Q: The target is the mannitol-specific phosphotransferase enzyme IIA component from Actinomycetes, possibly just one domain of it: MRDGLLDPRAVLLHESAADRDAAIRRCGQALVDVGAVAPSYVEAMLERERTISTYVGEGVAIPHGTAASKEDVERDAICVVRFPGGVDWDGEPVTLCVGIAAAGDGHVPLLAALADILLDPDRARTLREATEVSQVIKELS

The starting design is a 75-residue minibinder: MSEEEELKEIINRKKMLEIMRLIIQITALLDEKNELFKEIDKIKKESKKEYKKNPEKLENFIKELNEIEEKVLSQ

Structure prediction before any mutation:
């Protein structure tokens, strides 16, 4: 994974959200807060989830924007937001969200790389169990 | 559970994860208004339904998704 994609301020280990939309908004806001995306990207993330859920299994989702919203991305970035209490995702409990912003066509290889990591049992376990932001950054750097 | 049954469960879980991985890859290549999204969404829903009941069908879903991906990449 490339260095500089994950700002430490975008690693949020102790979040709660009332529902899926709130969780996606939390991820989107983390990307806004680090300057990676315009605020309109958050609405695009919600729109994208409605087409085919970004749930990838094993308690993990990878919220990201629509194809058209790539213009709202200032730089490639991710966020890691954990919801220890779980968030209902169409009947699946999600505890780990990796929000993704990628400019242009860079999103395809980034999504593929993240899917490989998040679907690897050992690496996903490290991300679910990390107690410090630095552990998450090390795993994804 | 026998060792054989444990291995089958691991294999089936990996197949389900591969289905999800393929869906992510293909949908990343498409505009969200593309009609293939409906076909892919149907495959996602059917694979989830069949996973525990008819896991032998999971390979068919993988084959369908690979065919869709090849079609998308050839254009």
């Amino acid at each position: 994974m490339r260095d500089g994609l994950l700002d430490p301020r975008a690693v949020l280990l102790h979040e709660s959200a009332a529902d899926r939309d709130a969780a996606i908004r939390r991820c989107g806001q983390a990307l806004v807060d680090v300057g990676a995306v315009a605020p309109s990207y958050v609405e695009a993330m919600l729109e994208r989830e409605r087409t085919i859920s970004t749930y990838v299994g094993e308690g993990v989702a990878i919220p990201h924007g629509t194809a058209a919203s790539k213009e709202d991305v200032e730089r490639d970035a991710i966020c890691v937001v954990r919801f220890p209490g779980g968030v209902d995702w169409d009947g699946e409990p999600v505890t780990l969200c990796v929000g993704i912003a990628a400019a242009g066509d860079g999103h395809v290889p980034l999504l593929a790389a993240l899917a490989d990591i998040l679907l690897d049992p050992d690496r996903a376990r490290t991300l679910r169990e990390a107690t410090e932001v630095s552990q998450v950054i090390k795993e994804l750097s | 559970m026998s060792e054989e049954e444990e291995l089958k469960e691991i294999i089936n879980r990996k197949k389900m994860l591969e289905i999800m991985r393929l869906i992510i890859q293909i949908t990343a290549l498409l505009d969200e208004k593309n009609e293939l999204f409906k076909e892919i969404d149907k495959i996602k829903k059917e694979s989830k339904k069949e996973y525990k009941k008819n896991p032998e069908k999971l390979e068919n879903f993988i084959k369908e998704l690979n065919e869709i991906e090849e079609k998308v990449l050839s254009q």

How does it sit?

A: The structures here, like every change in binding, come from computation and not from measurement. The binder's first helix lays M20, I24, A28 and L29 across a nonpolar target surface made of V56, I62, V108, L111 and L119. Its second helix gathers F37, I40, D41 and K44 around the target's I52. Between the helices, the binder's E32 reaches the target's R48.

Q: The binder's R21, in the first helix, forms a salt bridge with the target's D116. Is binding lost with R21->S?

A: No, it's predicted to be preserved. Serine gives up the bridge and only grazes the target's L111. Other contacts shift: the binder's A28 loses the target's H107 and V108, while its K14 and I23 pick up the target's L119 and I52. These gains may offset the losses. R21 stays.

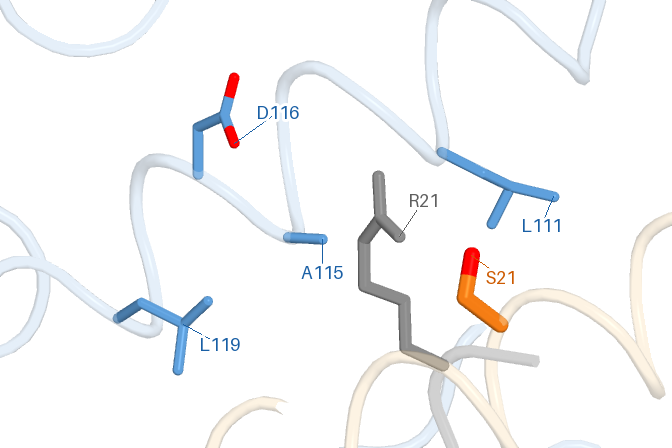
R21->S near the target's L111, A115, D116 and L119, with the old side chain gray, the new one orange and target residues blue. Throughout, dashed lines are the polar contacts of just the one model drawn; the description keeps to bonds found in a majority of the models.

Q: The binder's L17, also in the first helix, rests against the target's L119. I'm worried L17->R might wreck binding. Should I be?

A: No, it's predicted to enhance it greatly. Arginine keeps the L119 contact, hydrogen-bonds to that residue's backbone, touches the target's P121 and forms a salt bridge with its E58. The binder's M20 now reaches L119 too. Arginine's long stem probably does leucine's job while its charged tip finds polar partners. This becomes the working design.

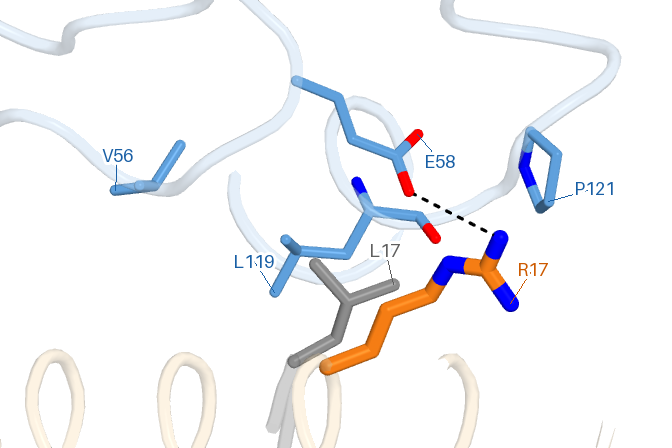
L17->R with the target's V56, E58, L119 and P121.

Q: The binder's L29 touches the target's V108. Would L29->Q help or hurt the interaction?

A: Neither, really, by the prediction. Glutamine still lies against V108, so this spot at the end of the first helix seems to accept a polar tip. The working design keeps L29.

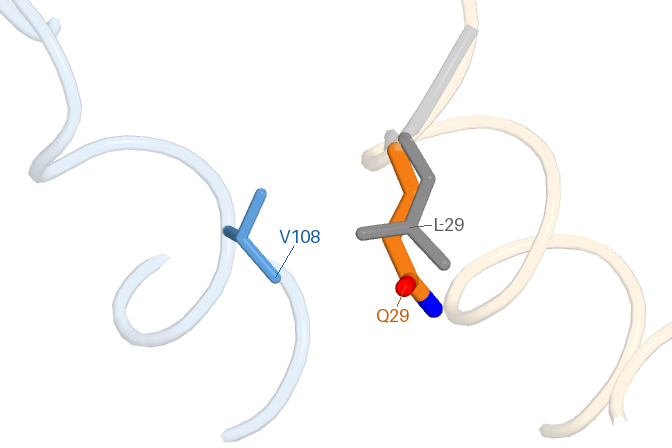
L29->Q beside the target's V108.

Q: The binder's loop residue E32 touches the target's R48, T51 and T66, with a salt bridge to R48 and a hydrogen bond to the backbone of A67. Is binding lost with E32->N?

A: Yes, predicted binding falls sharply, and the binder can't be placed with confidence. Asparagine is shorter and uncharged, so it probably can't link R48 and the A67 backbone as glutamate does.

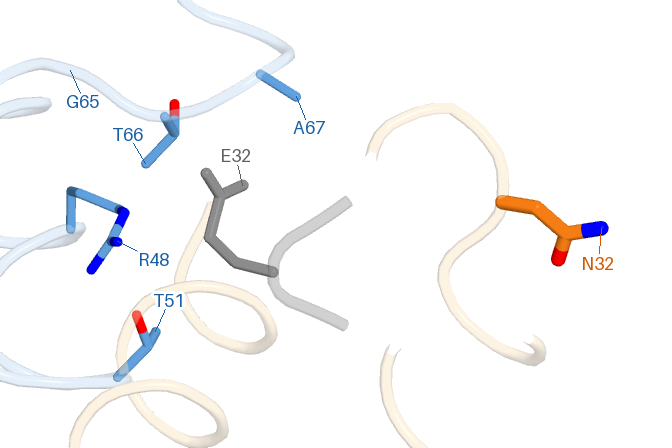
E32->N laid onto the earlier design's pose, with the target's R48, T51, T66 and A67.

Q: In the second helix, the binder's D41 leans on the target's I52. Should I worry about D41->S?

A: No, it's predicted to leave binding about where it was. Serine still touches I52, which suggests the negative charge matters little here. D41 stays.

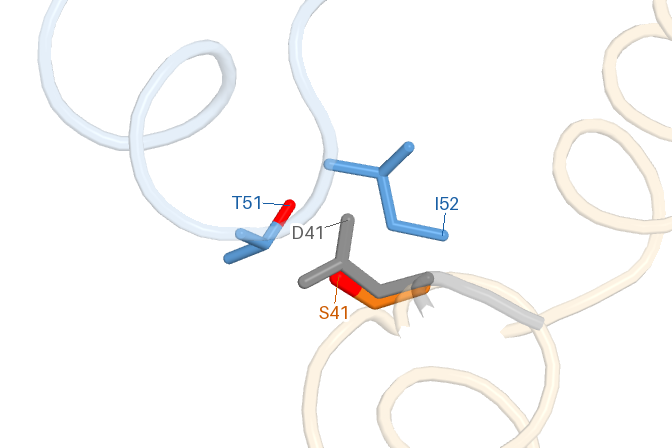
D41->S beside the target's T51 and I52.

Q: Would E32->K, reversing the charge that pairs with the target's R48, help or hurt?

A: Hurt, and badly, in the prediction. The binder takes a different pose, where lysine has no consistent contact with the target. In the original pose its positive tip would face a positive arginine, which is likely unfavorable.

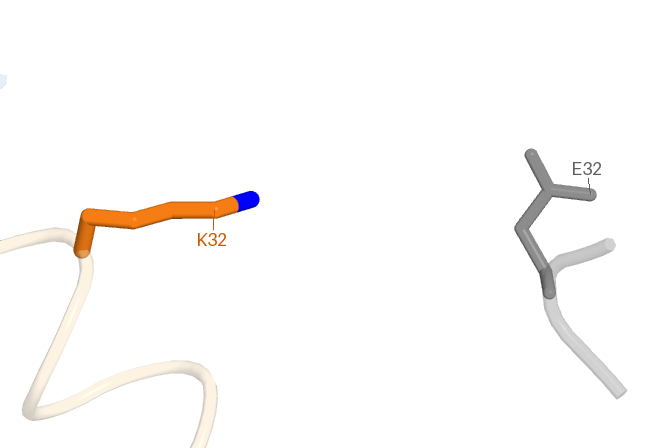
E32->K with the old binder laid onto the new pose, and no target residue close enough to draw.

Q: The binder's I24, in the first helix, now sits among the target's V56, I62, L111 and A115. Is binding lost with I24->W?

A: Yes, predicted binding declines steeply. Tryptophan keeps those neighbors and adds the target's L114 and L118, but the binder's A28 loses the target's V108. The large ring may prop the helix away from the surface. Touching more residues doesn't guarantee a better fit.

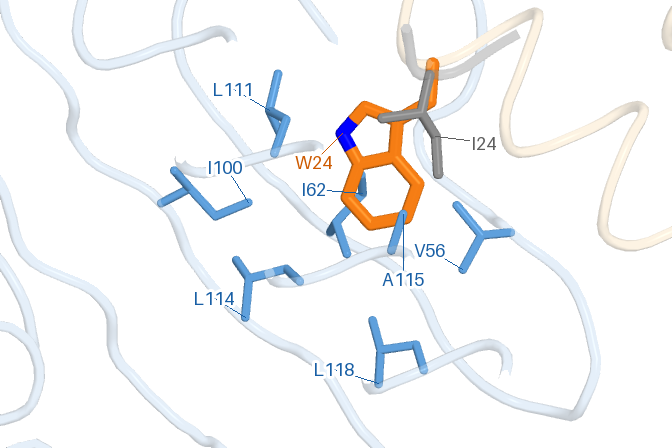
I24->W among the target's V56, I62, L111, L114, A115 and L118.

Q: I'm uneasy about E32->R, which replaces the glutamate holding the target's R48 and A67 backbone. Should I be?

A: Yes, binding is predicted to worsen greatly. The pose changes, and the new arginine finds no lasting partner on the target. Like lysine, it brings a positive charge to a site that appears to favor a negative one.

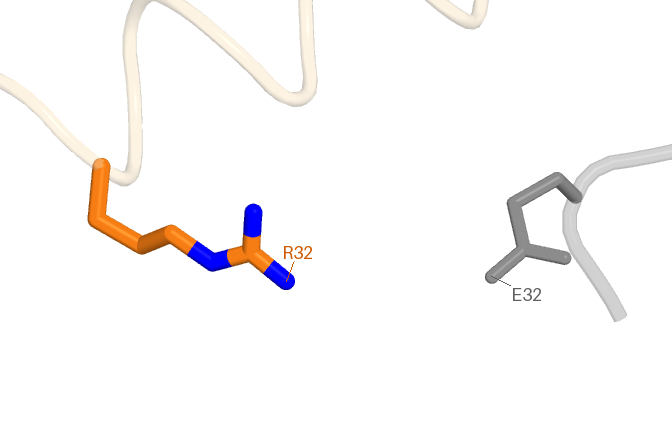
E32->R with the old binder laid onto the new pose, and no target residue near enough to show.

Q: The binder's M20 lies against the target's V56 and L119. Would M20->I help or hurt?

A: Neither, as modelled. Isoleucine touches the same residues, and a nonpolar side chain of similar bulk seems to serve equally well. M20 stays.

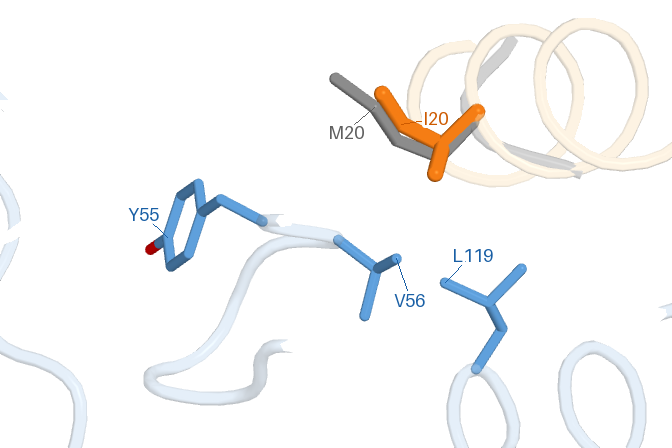
M20->I with the target's Y55, V56 and L119.

Q: The binder's F37, in the second helix, covers the target's T51 and I52. Is binding lost with F37->W?

A: Yes, predicted binding declines. Tryptophan keeps those contacts and reaches the target's R48, but the binder's E32 loses its salt bridge to that arginine. The larger ring probably disturbs the neighboring charge pair.

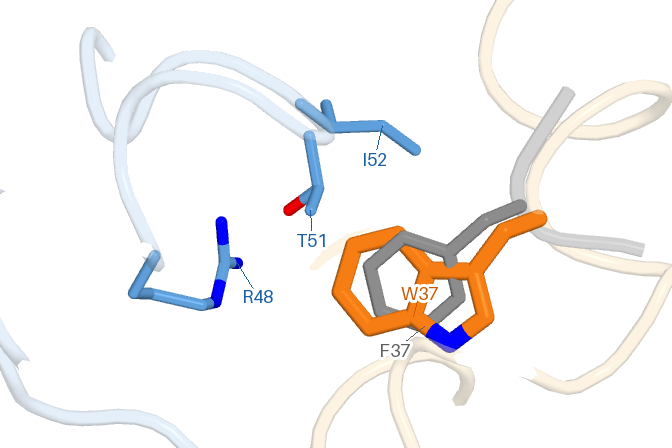
F37->W with the target's R48, T51 and I52.

Q: In the working design, the binder's K44 hydrogen-bonds to the target's backbone at S53 and Y55. Might K44->Q damage binding?

A: Yes, it's predicted to weaken it. Glutamine keeps the bond to S53 but not to Y55, and the binder's M20 loses the target's L119. Lysine's longer reach and charged amine probably suit the backbone oxygens of this target loop better.

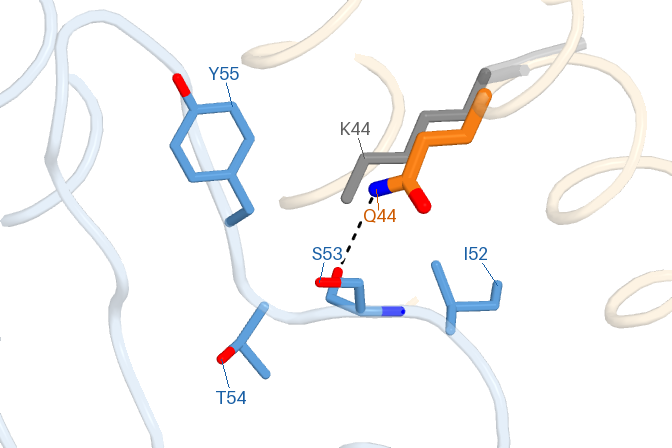
K44->Q with the target's I52, S53, T54 and Y55.

Q: Would M20->V, at the position touching the target's V56 and L119, help or hurt?

A: Hurt, according to the prediction. Valine still touches both, though the binder's K48 no longer rests against the target's E92. The local contacts don't explain the drop. Since isoleucine is tolerated, valine may simply fill too little space.

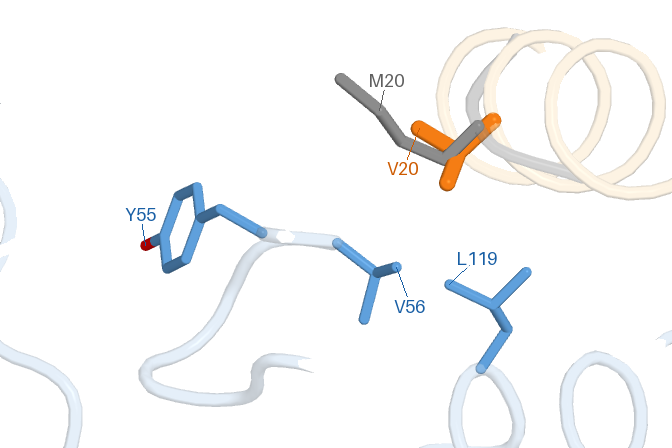
M20->V with the target's Y55, V56 and L119.

Q: Is binding lost with F37->M, replacing the ring over the target's T51 and I52?

A: Yes, it's expected to decline. Methionine touches only I52. The binder's M20 shifts from the target's L119 toward G57, E58 and L118, and the binder's I24 loses the target's I62. As with tryptophan, the salt bridge from E32 to the target's R48 disappears, so phenylalanine's shape may help keep that pair aligned.

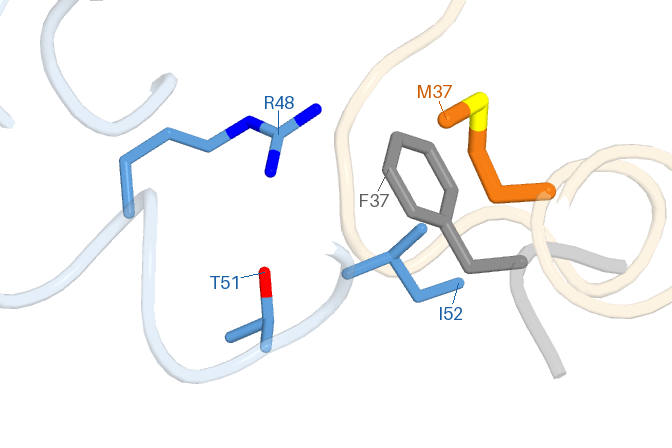
F37->M with the target's R48, T51 and I52.

Q: E32->F puts an aromatic ring where glutamate meets the target's R48, T51, T66 and A67. Should that worry me?

A: Yes, predicted binding is far weaker, and no reliable placement of the binder emerges. The ring can form neither the salt bridge nor the backbone hydrogen bond, and nonpolar bulk seems to be no substitute.

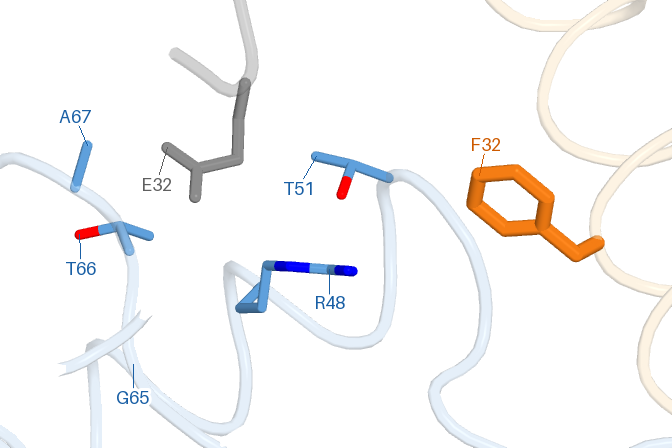
E32->F laid onto the earlier design's pose, with the target's R48, T51, T66 and A67.

Q: Would R21->A, removing the side chain that pairs with the target's D116, help or hurt?

A: Hurt, in the prediction. Alanine only brushes the target's L119. Serine also loses the bridge without an evident cost, so that loss may not be the whole reason. The serine variant lacks R17 and shifts other contacts, however, so the two aren't directly comparable.

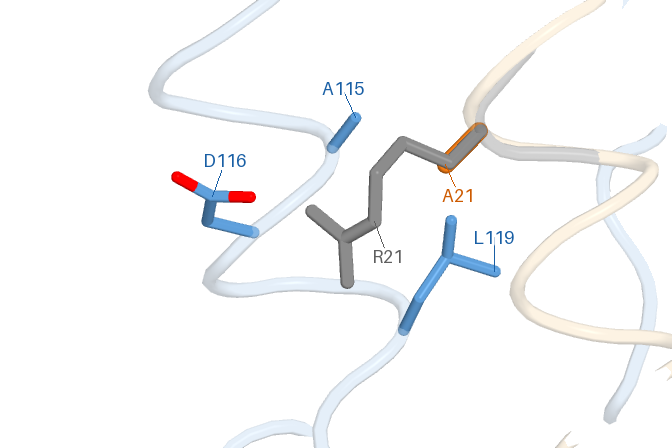
R21->A near the target's A115, D116 and L119.

Q: Is binding lost with D41->M, at the position beside the target's I52?

A: Yes, predicted binding drops heavily, and the binder's position becomes uncertain. That leaves no dependable contacts to explain it. Aspartate and serine both fit, so the site may need something short or polar, despite its nonpolar neighbor.

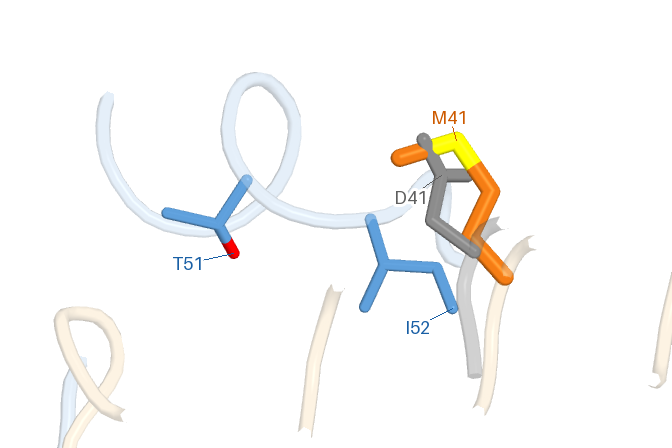
D41->M beside the target's T51 and I52.

Q: In the working design, the binder's T27, in the first helix, only skims the target's R48 and I52. Should I be nervous about T27->I?

A: Yes, binding is predicted to worsen. Isoleucine makes the same faint contacts, but the binder's E32 loses its hold on R48, salt bridge included. A larger, nonpolar neighbor may unsettle that pair, so even a lightly touching residue can matter.

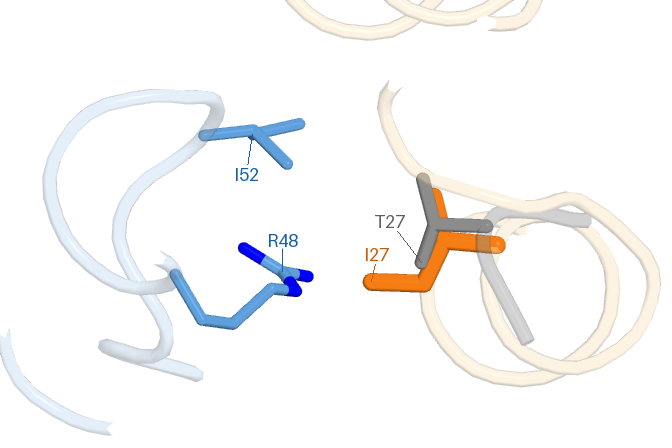
T27->I near the target's R48 and I52.

Q: Would I24->V, amid the target's V56, I62, L111 and A115, help or hurt?

A: Help, the prediction says. Valine lets go of V56 and keeps I62, L111 and A115. Taken with the tryptophan variant, this suggests a tight spot where a smaller side chain lets the helix settle. The working design now carries both L17->R and I24->V.

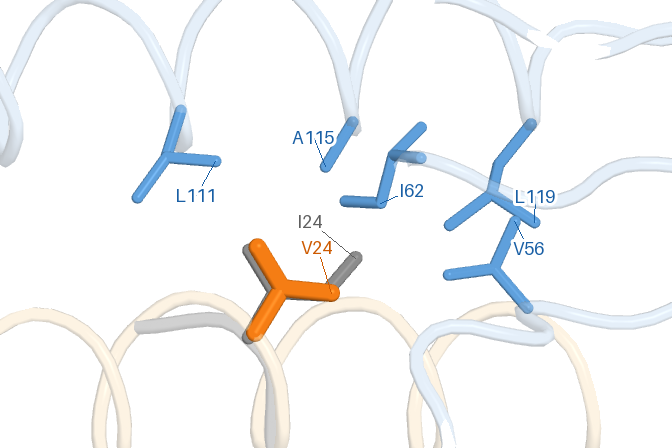
I24->V among the target's V56, I62, L111, A115 and L119.

Q: Is binding lost with K44->H, replacing the lysine bonded to the target's S53 and Y55 backbone?

A: Yes, predicted binding declines sharply. Histidine makes only glancing contact with the target's I52, S53 and Y55, and the hydrogen bonds are gone. A new contact between the binder's F37 and the target's R48 doesn't compensate. The short, stiff ring probably can't reach the backbone as lysine does, or even as glutamine partly does.

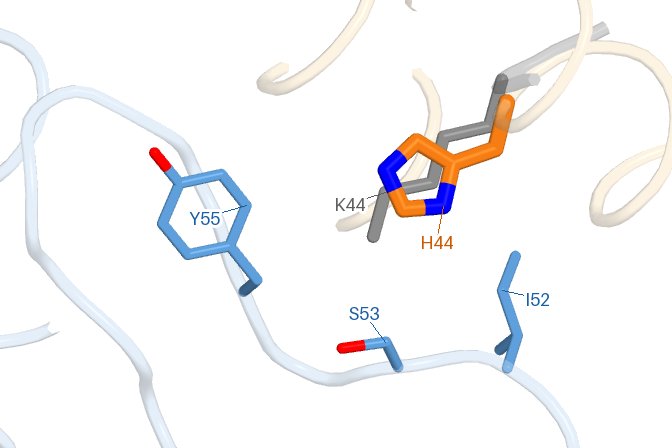
K44->H near the target's I52, S53 and Y55.

Q: Which design comes out best overall?

A: The one carrying L17->R/I24->V, which is predicted to bind far better than the start and has a confidently modelled interface. Its sequence is: MSEEEELKEIINRKKMREIMRLIVQITALLDEKNELFKEIDKIKKESKKEYKKNPEKLENFIKELNEIEEKVLSQ

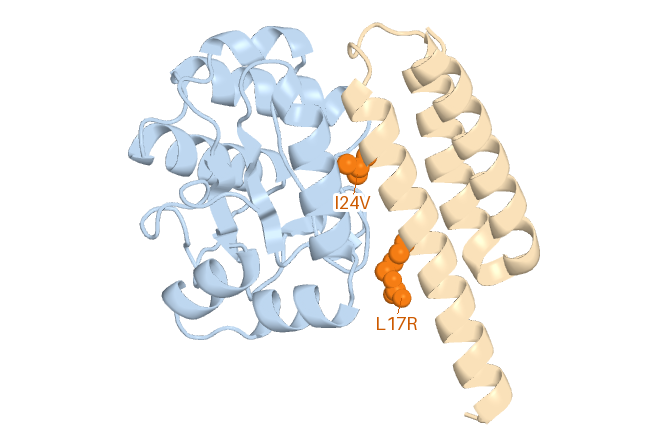
The whole final complex, with the target pale blue, the binder pale orange and the side chains changed by L17->R/I24->V as orange spheres.

Q: What does this target want from a binder?

A: The predictions favor polar anchors around a closely fitted nonpolar center. The binder's anchors are glutamate at 32 for the target's R48 and A67 backbone, lysine at 44 for the S53 and Y55 backbone, and arginine at 17 for E58 and L119. In the center they favor a small valine at 24 against the target's I62, L111 and A115, and methionine or isoleucine at 20 against V56 and L119. They also favor phenylalanine at 37 over the target's T51 and I52, a short polar residue at 41, and arginine over alanine at 21. Position 29 accepts leucine or glutamine.

They argue against a big ring at 24, valine at 20, methionine at 41 and shorter side chains at 44. They also disfavor replacing the binder's E32, or changing T27 or F37 in ways that cost it the salt bridge to the target's R48.